A phenylalanine sits one residue from the end of the target chain, on a loop that follows a helix, offering a broad nonpolar face to a binder. The target is a bacterial MIP18 family-like domain-containing protein, and the binder is a nanobody. Every structure and every shift in binding described here is computed, not measured.

Target sequence: METTTLTEAELKEEIVKAIKRVYDPEIPVDVYELGLIYDLKIFPVNNVYVSMTLTSPSCPSAGTLPGEVEQRIREVEGVNDVSLELTFDPPYTTEMMSEEARLELGFM

Starting nanobody: EVQLVESGGGLVQAGGSLRLFCAASGFTFDDDPDAWLRQAPGKRREWVATIQYDGIARYADSVKDRFTISRDNAKNTVSLQMNSLKPEDTAIYFCARIVEYSEGGLSGIRFYWGQGTQVTVSS

Predicted starting complex, target first:
């Protein structure tokens, strides 16, 4: 297994950039700014764990959005493997959006 | 039932101005935020401006100081004044109403969209 020269912090920054290219199909905000990423961890040999949710349990995107997030992370140079967990605990709320996204959408 | 209808699009030369209008009807409540978004050829629909019921407005950096969003609560309309137009402003412009819902302890948002109005800026 080849070790990259990127630090864990640098790799995490690249992973976040990749996640921010994924948009909800109904809401024109990227999934990171929406607050859909509950956890992001990098483990030895650059195995990545991501925990994410959807805006509701019955969201039509449930069949496609997690796969797109996983794929964009796998495409990041230095990432070895990706494990993505889809969870609805805690339930999503609009308070999970970034402050910038809430202001852009007119919440609070 | 619920409906958003855009109007005011057209062809304009660079440096020119247009005013877009959006009429909302059929909503049970009219105090949710309204927004303008746009979609240029080959690009993702992007946020342009949002206005809250109380008149507080925000703008994307690319249109700040050139565009002004406003709403007329009595007429249930929203408008977008676009000045100093550039060729890169060419897009289909969509009006949207952004409704937050909460049922049984779950929350989320839903966008209601108009069909869009074309704006073409020529050099």
């Amino acid at each position: 297994m080849e070790t990259t020269t990127l630090t864990e912090a640098e790799l995490k920054e690249e992973i976040v950039k990749a996640i921010k290219r994924v948009y909800d199909p109904e809401i024109p905000v990227d999934v990171y700014e929406l607050g859909l990423i509950y956890d992001l961890k990098i483990f030895p040999v650059n195995n990545v764990y991501v925990s994410m949710t959807l805006t509701s349990p019955s969201c039509p995107s449930a069949g496609t959005l997690p796969g797109e997030v996983e794929q964009r992370i796998r495409e990041v140079e230095g990432v070895n493997d990706v494990s993505l967990e889809l969870t609805f605990d805690p339930p999503y709320t609009t308070e999970m959006m970034s402050e910038e996204a809430r202001l852009e959408l007119g919440f609070m | 039932e619920v409906q958003l209808v855009e109007s005011g699009g057209g062809l304009v030369q660079a440096g020119g101005s247009l005013r877009l209008f959006c009429a909302a009807s059929g909503f049970t409540f009219d105090d949710d935020p309204d927004a303008w978004l746009r979609q240029a050829p080959g690009k993702r629909r992007e946020w342009v401006a949002t206005i809250q019921y109380d008149g507080i407005a925000r703008y994307a950096d690319s249109v700040k100081d050139r565009f002004t969003i406003s709403r007329d609560n009595a007429k249930n309309t929203v408008s977008l004044q676009m000045n100093s137009l550039k060729p890169e402003d060419t897009a289909i412009y969509f009006c949207a109403r952004i409704v937050e819902y909460s049922e049984g302890g779950l929350s989320g948002i839903r966008f209601y969209w108009g069909q869009g109005t074309q704006v073409t800026v020529s050099s």

Numbering runs sequentially along each chain, not by an antibody scheme. In the starting model, that phenylalanine, target F107, meets I98, E100 and I109 of the binder's CDR3 loop. Binder L37, F111 and W113 gather around target P28, while binder W47 and T50 hydrogen-bond to the backbone of target E104 in the helix. This nanobody is the first working design, and each round's changes are made on the working design and compared with it.

## Round 1: P33S, R58E and E100S

Making P33S, R58E and E100S together in the binder produces looser predicted binding. Beforehand, P33 in CDR1 rests on target G106, R58 in CDR2 lies against target L103, and E100 in CDR3 hydrogen-bonds to target T94 while touching F107.

The variant cannot be placed reliably, so its contacts are unknown. Serine may be too short to replace E100, and E58 brings negative charge toward an acidic target, but no single change can be blamed. None is kept.

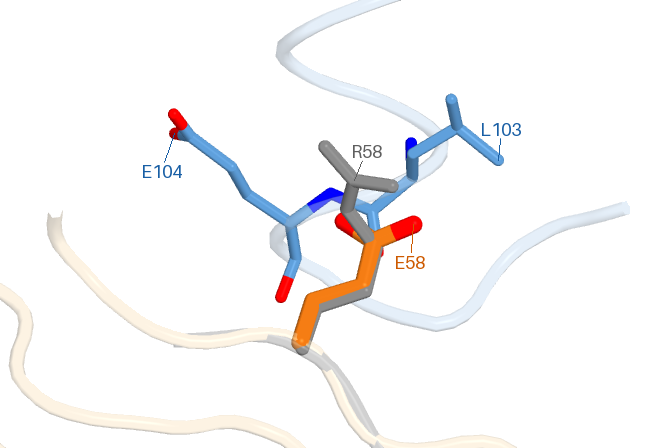
R58E near target L103 and E104, with the variant laid onto the earlier pose, the old side chain gray, the new one orange and target residues blue. Throughout, dashed lines are the polar contacts of just the one model drawn; the discussion ignores those that don't recur across predictions.

## Round 2: F111I

The F111I variant's predicted engagement with the target remains steady. In CDR3, binder F111 spans target I27, P28 and L105, whereas isoleucine reaches only I27. The full ring appears dispensable when another hydrophobic group takes its place. With nothing gained, the working design keeps F111.

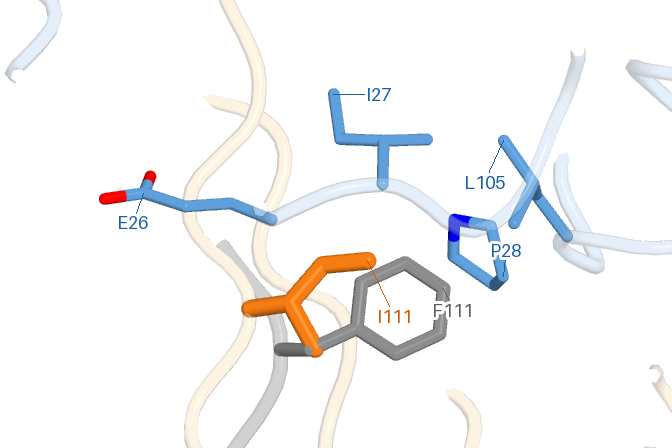
F111I beside target E26, I27, P28 and L105.

## Round 3: I109L

With I109L, the binder's computed affinity stays where it was. Binder I109 nestles among target I27, T94, M97 and F107. Leucine keeps I27 and F107 and trades the others for target T55, with which it also forms a backbone-to-backbone hydrogen bond. Binder E100 gains a hydrogen bond to the backbone of target T94 but loses touch with F107.

These similarly sized hydrophobic residues seem to offer equivalent fits. I109 stays.

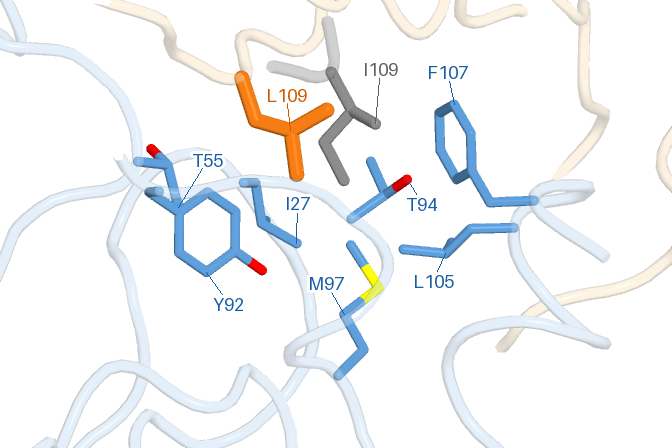
I109L among target I27, T55, T94, M97 and F107.

## Round 4: F111Y

Carrying F111Y, the binder is expected to attach less firmly. Tyrosine adds a hydroxyl to the ring that lies against target I27, P28 and L105, and no dependable model of the complex emerges. Since isoleucine is tolerated here, the likely trouble is fitting an extra polar group into a nonpolar patch. The change is dropped.

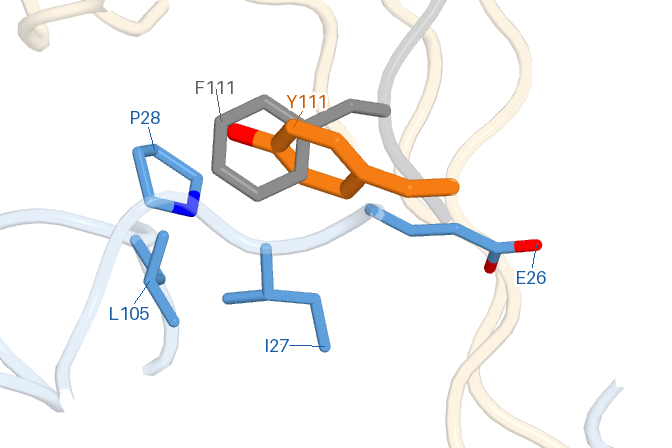
F111Y beside target E26, I27, P28 and L105.

## Round 5: P33F, T50R and R58L

Compared with the working design, P33F, T50R and R58L together give looser modelled binding. The original residues line the target stretch from L103 to G106, with binder T50 in CDR2 hydrogen-bonding to the backbone of target E104.

The new contacts are uncertain. Larger side chains at 33 and 50 could crowd this stretch, though their effects cannot be separated from that of R58L. The set is discarded.

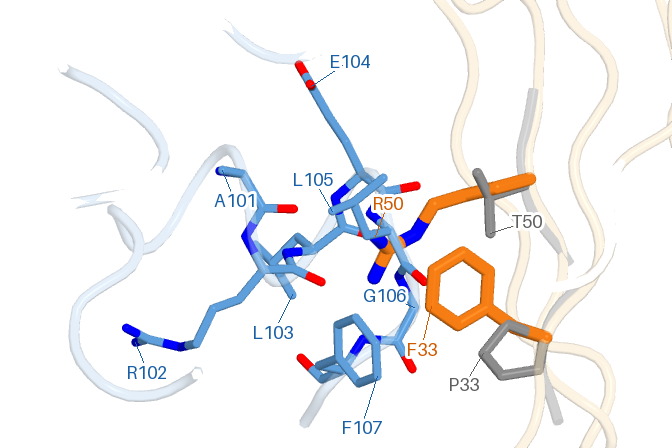
T50R and P33F, laid onto the earlier pose, along target A101 through F107.

## Round 6: T50N

The T50N variant's engagement is predicted to hold steady. Threonine hydrogen-bonds to the backbone of target E104 and presses against E104 and L105. Asparagine gives up that packing but bonds to the backbones of target L103 and E104.

Elsewhere, binder Q52 gains a hydrogen bond to the target M108 backbone, and binder Y101 gains one to target S56. Binder E100 and I109 lose contact with target F107, and I109 also leaves target M97. A compact hydrogen-bond donor seems able to stand in for threonine, with gains and losses roughly cancelling. T50 is retained.

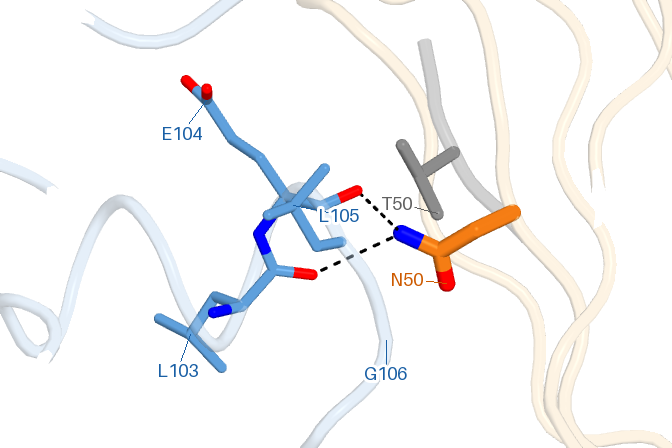
T50N next to target L103, E104, L105 and G106.

## Round 7: I109Y

With I109Y, predicted affinity falls. Isoleucine fits between target I27, T94, M97 and F107, while the tyrosine variant has no trustworthy placement. Given that leucine is accepted, this mostly nonpolar space probably suits a medium aliphatic side chain better than a long ring with a polar tip. The working design is unchanged.

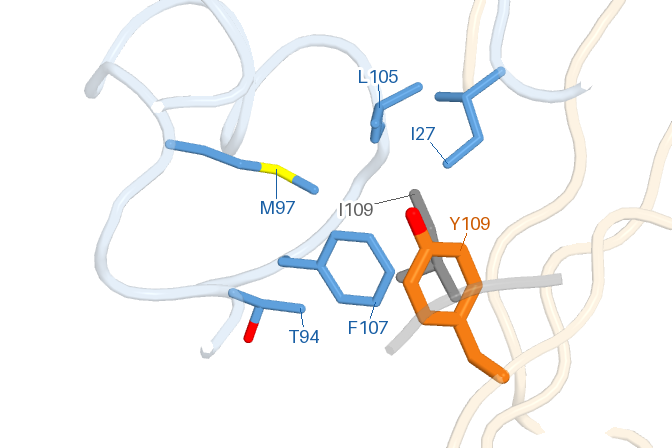
I109Y, laid onto the earlier pose, among target I27, T94, M97, L105 and F107.

## Round 8: T50H, R58I and E100W

Carrying T50H, R58I and E100W, the binder is predicted to hold the target less firmly. These changes replace the side chains that hydrogen-bond to target E104 and T94, along with the arginine against target L103. The variant's contacts are unresolved. Added bulk and lost polar pairing are both plausible causes, but neither is isolated, and none of the changes goes forward.

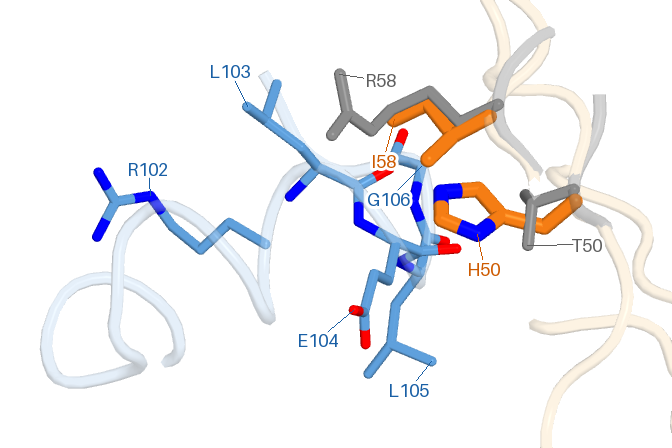
T50H and R58I, laid onto the earlier pose, along target R102 through G106.

## Round 9: T50G

T50G in the binder produces looser computed binding than the working design. Glycine has no side chain to bond to the backbone of target E104 or lean on L105, and the model settles on no clear arrangement. Losing those contacts is a likely cause, perhaps compounded by a more flexible CDR2. Threonine stays.

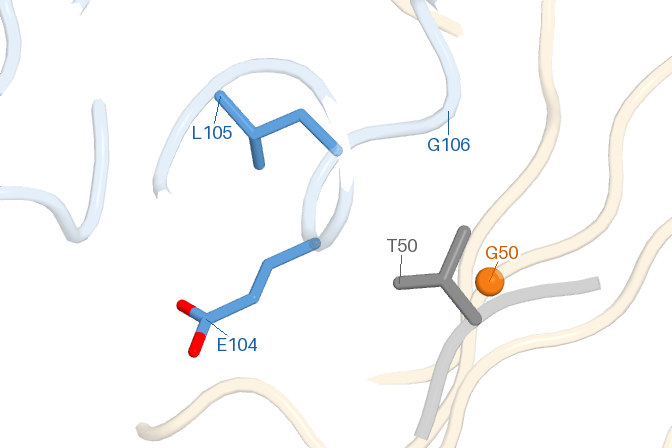
T50G opposite target E104, L105 and G106.

## Round 10: L106I

The L106I variant's modelled engagement remains about level. Binder L106 in CDR3 only grazes target P91, whereas isoleucine settles against both P57 and P91. These proline rings offer a nonpolar surface, but the added packing is apparently too little to matter. The change is not adopted.

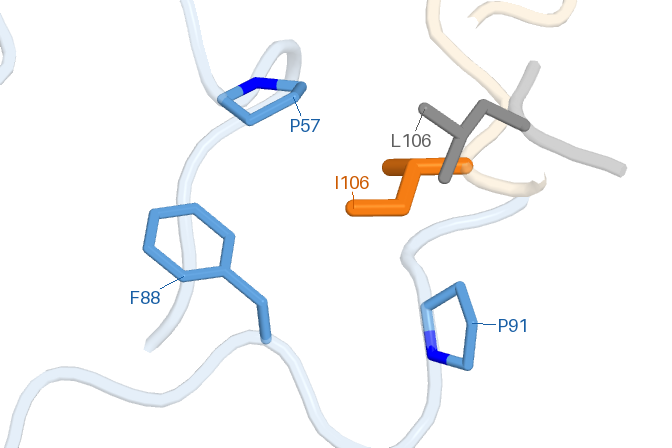
L106I near target P57, F88 and P91.

## Round 11: T50P

With T50P, the binder's expected affinity falls. Proline lacks the hydroxyl that threonine offers to the backbone of target E104, and its ring restricts the binder's own backbone. Either could matter, and with no reliable structure for the variant they cannot be told apart. T50 remains.

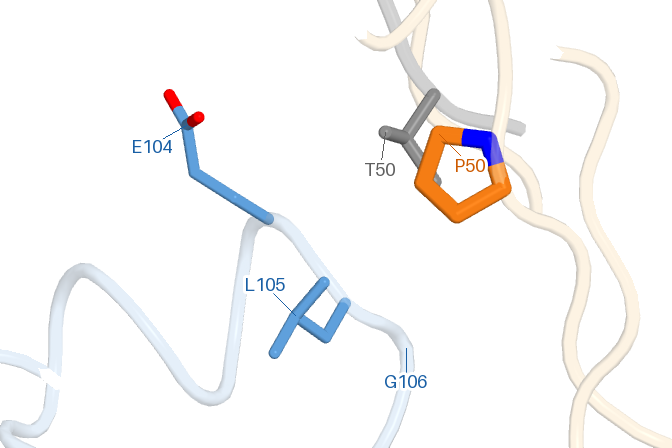
T50P facing target E104, L105 and G106.

## Round 12: T50M

Carrying T50M, the binder attaches less firmly in the prediction, and its position on the target is uncertain. Methionine could in principle cover target E104 and L105 as threonine does, but its longer side chain cannot donate a hydrogen bond. Hydrophobic bulk appears a poor substitute for that polar link, and the change is set aside.

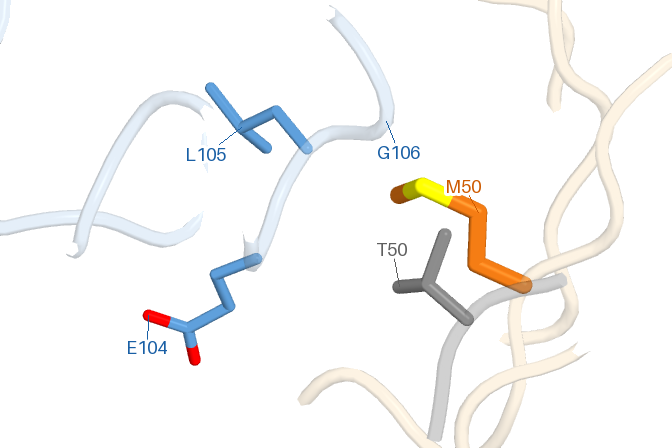
T50M next to target E104, L105 and G106.

## Round 13: R58W

R58W, set against the working design, gives equivalent predicted binding. Arginine lies along target L103, while tryptophan instead covers target G106 and M108 at the chain's end. Binder Y101 also picks up a hydrogen bond to target S56. This looks like an even exchange of packing surfaces and suggests that positive charge is not essential at 58. The working design keeps R58.

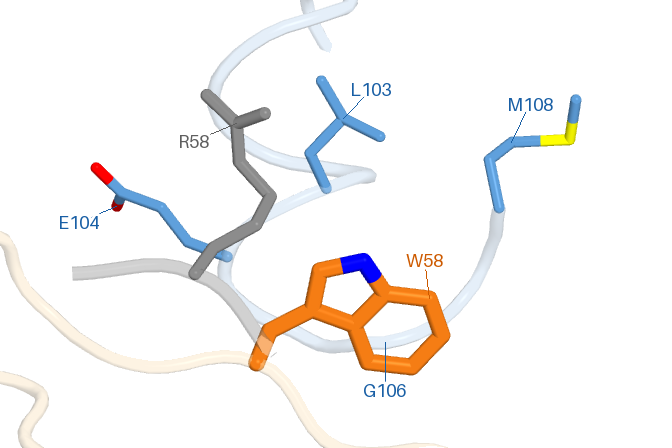
R58W with target L103, E104, G106 and M108.

## Round 14: T50V

The T50V variant's engagement is predicted to fade. Valine is nearly threonine's shape, with a methyl in place of the hydroxyl, which makes this the cleanest comparison at the position. Although the new contacts cannot be established, the result points to the hydrogen bond with the target E104 backbone, which asparagine preserves and valine cannot. The change is dropped.

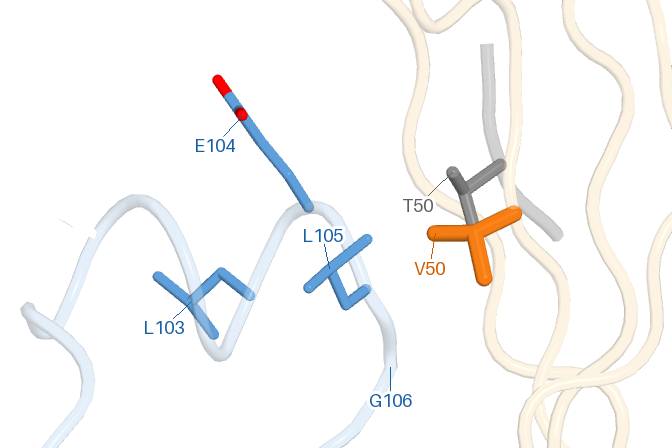
T50V beside target L103, E104, L105 and G106.

## Round 15: P33F

With P33F alone, computed affinity falls. Binder P33 sits against target G106, whose lack of a side chain allows a close approach. The variant yields no convincing complex. Phenylalanine may be too large for this spot, or CDR1 may depend on proline's rigidity. P33F could thus have contributed to the round 5 result, and P33 stays.

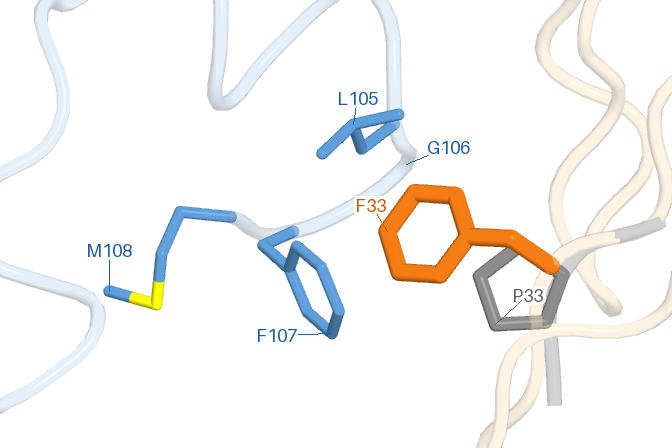
P33F, laid onto the earlier pose, near target L105, G106, F107 and M108.

## Round 16: L106R

Carrying L106R, the binder is expected to attach more firmly. Where leucine only brushes target P91, arginine lies against both P57 and P91. Neighbouring binder S107 gains a backbone-to-backbone hydrogen bond with target Y92, plus bonds to the backbone and side chain of target T94. Binder I109 loses contact with target M97.

Isoleucine reaches the same prolines without benefit, so that packing alone is an unlikely explanation. Arginine's length and charge may seat this part of CDR3 better on the acidic target. L106R enters the working design.

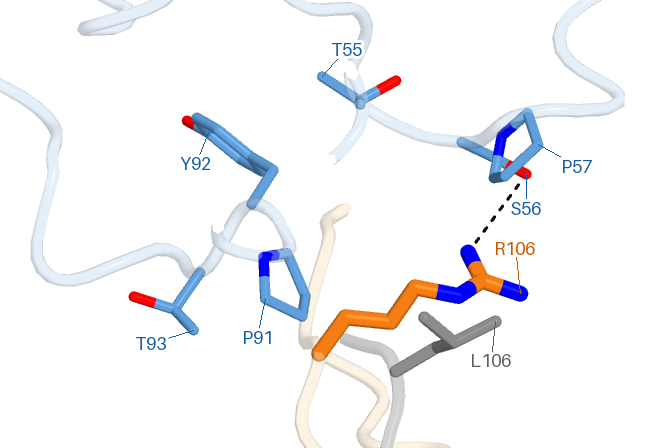
L106R among target T55, S56, P57, P91, Y92 and T93.

## Round 17: Q52R

Adding Q52R to the working design produces tighter predicted binding. Glutamine in CDR2 rests on target G106. Arginine keeps that contact and adds a hydrogen bond to the backbone of target M108. Because M108 ends the modelled chain, a long, positively charged donor plausibly suits the oxygens exposed there. Q52R is carried forward with L106R.

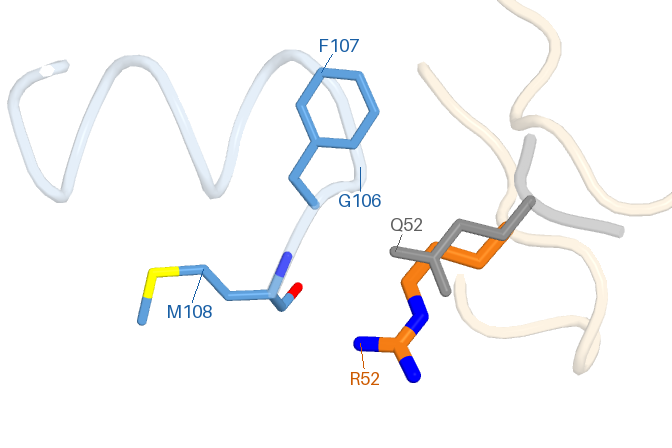
Q52R beside target G106, F107 and M108.

## Round 18: G104D, G108Y and R110Y

With G104D, G108Y and R110Y, all in CDR3, the variant's modelled engagement intensifies. Binder G108 only skims target T94 beforehand, G104 and R110 have no lasting target contact, and none of the new side chains makes one.

The differences lie elsewhere. Binder R106 gains a hydrogen bond to the backbone of target L54, and binder T50 picks up packing against target E104, as seen at the start. Binder S107 swaps its bond to the side chain of target T94 for packing, and binder P33 loses a contact with target F107.

Direct contacts do not explain the gain. Replacing glycines may steady the loop, but the credit belongs to the set, which joins the working design.

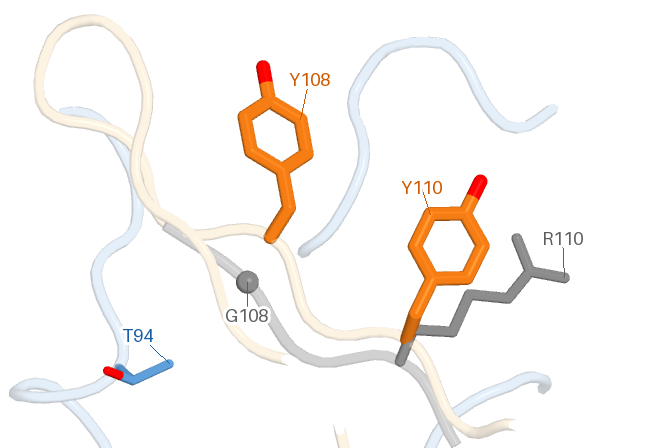
G108Y and R110Y shown with target T94.

## Round 19: S107Q, I109Y and F111L

With S107Q, I109Y and F111L, predicted affinity falls sharply. In the working design, S107 bonds to the backbones of target Y92 and T94 and lies against T93 and T94. Binder I109 touches target I27, T94 and F107, and binder F111 covers target I27, P28 and L105.

The variant cannot be positioned with any certainty. I109Y is already unfavorable alone in round 7, and glutamine may crowd the close approach at 107, but each change's share is unknown. All are discarded.

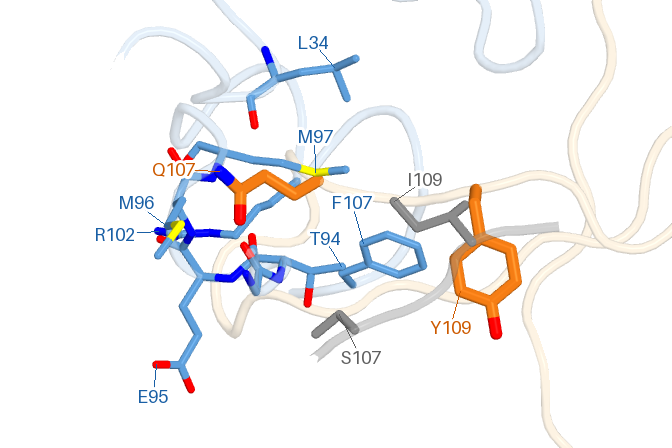
I109Y and S107Q, laid onto the earlier pose, near target T93, T94, M97 and F107.

## The final design

The best design overall is that of round 18, carrying Q52R, G104D, L106R, G108Y and R110Y. It is predicted to bind far better than the starting nanobody, and its interface is modelled with confidence.

Final sequence: EVQLVESGGGLVQAGGSLRLFCAASGFTFDDDPDAWLRQAPGKRREWVATIRYDGIARYADSVKDRFTISRDNAKNTVSLQMNSLKPEDTAIYFCARIVEYSEDGRSYIYFYWGQGTQVTVSS

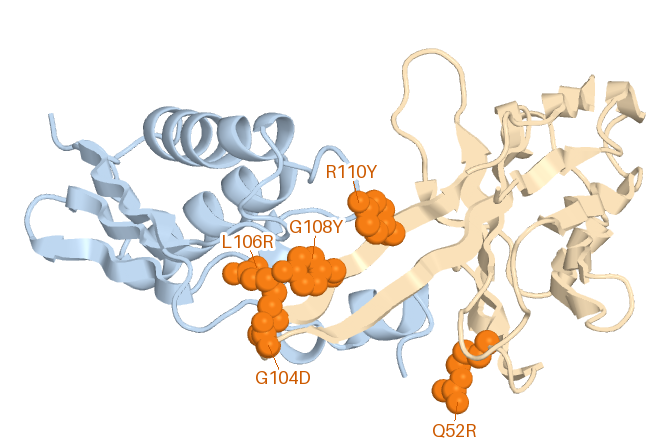
The whole final complex, with the target pale blue, the binder pale orange and the side chains that differ from the start as orange spheres.

## What this target wants from a binder

The predictions favor a hydrophobic centre bordered by hydrogen bonds to the target's backbone. Binder L37, I98, I109, F111 and W113 cover target I27, P28, L105 and F107. Binder position 109 accepts isoleucine or leucine, and 111 accepts phenylalanine or isoleucine.

At the helix, the models favor a compact donor at binder 50, threonine or asparagine, reaching the target E104 backbone alongside binder W47. Toward the edges they favor arginine at binder 52, bonding to the target M108 backbone, and at binder 106, lying on target P57 and P91 and bonding to the L54 backbone. Binder S107 and E100 hold the target's Y92 to T94 stretch, though neither is changed alone. Binder 58 takes arginine or tryptophan, and binder D104, Y108 and Y110 help as a group, probably indirectly.

The predictions argue against tyrosine at binder 109 or 111, phenylalanine in place of binder P33, and residues at binder 50 that offer no side-chain hydrogen bond.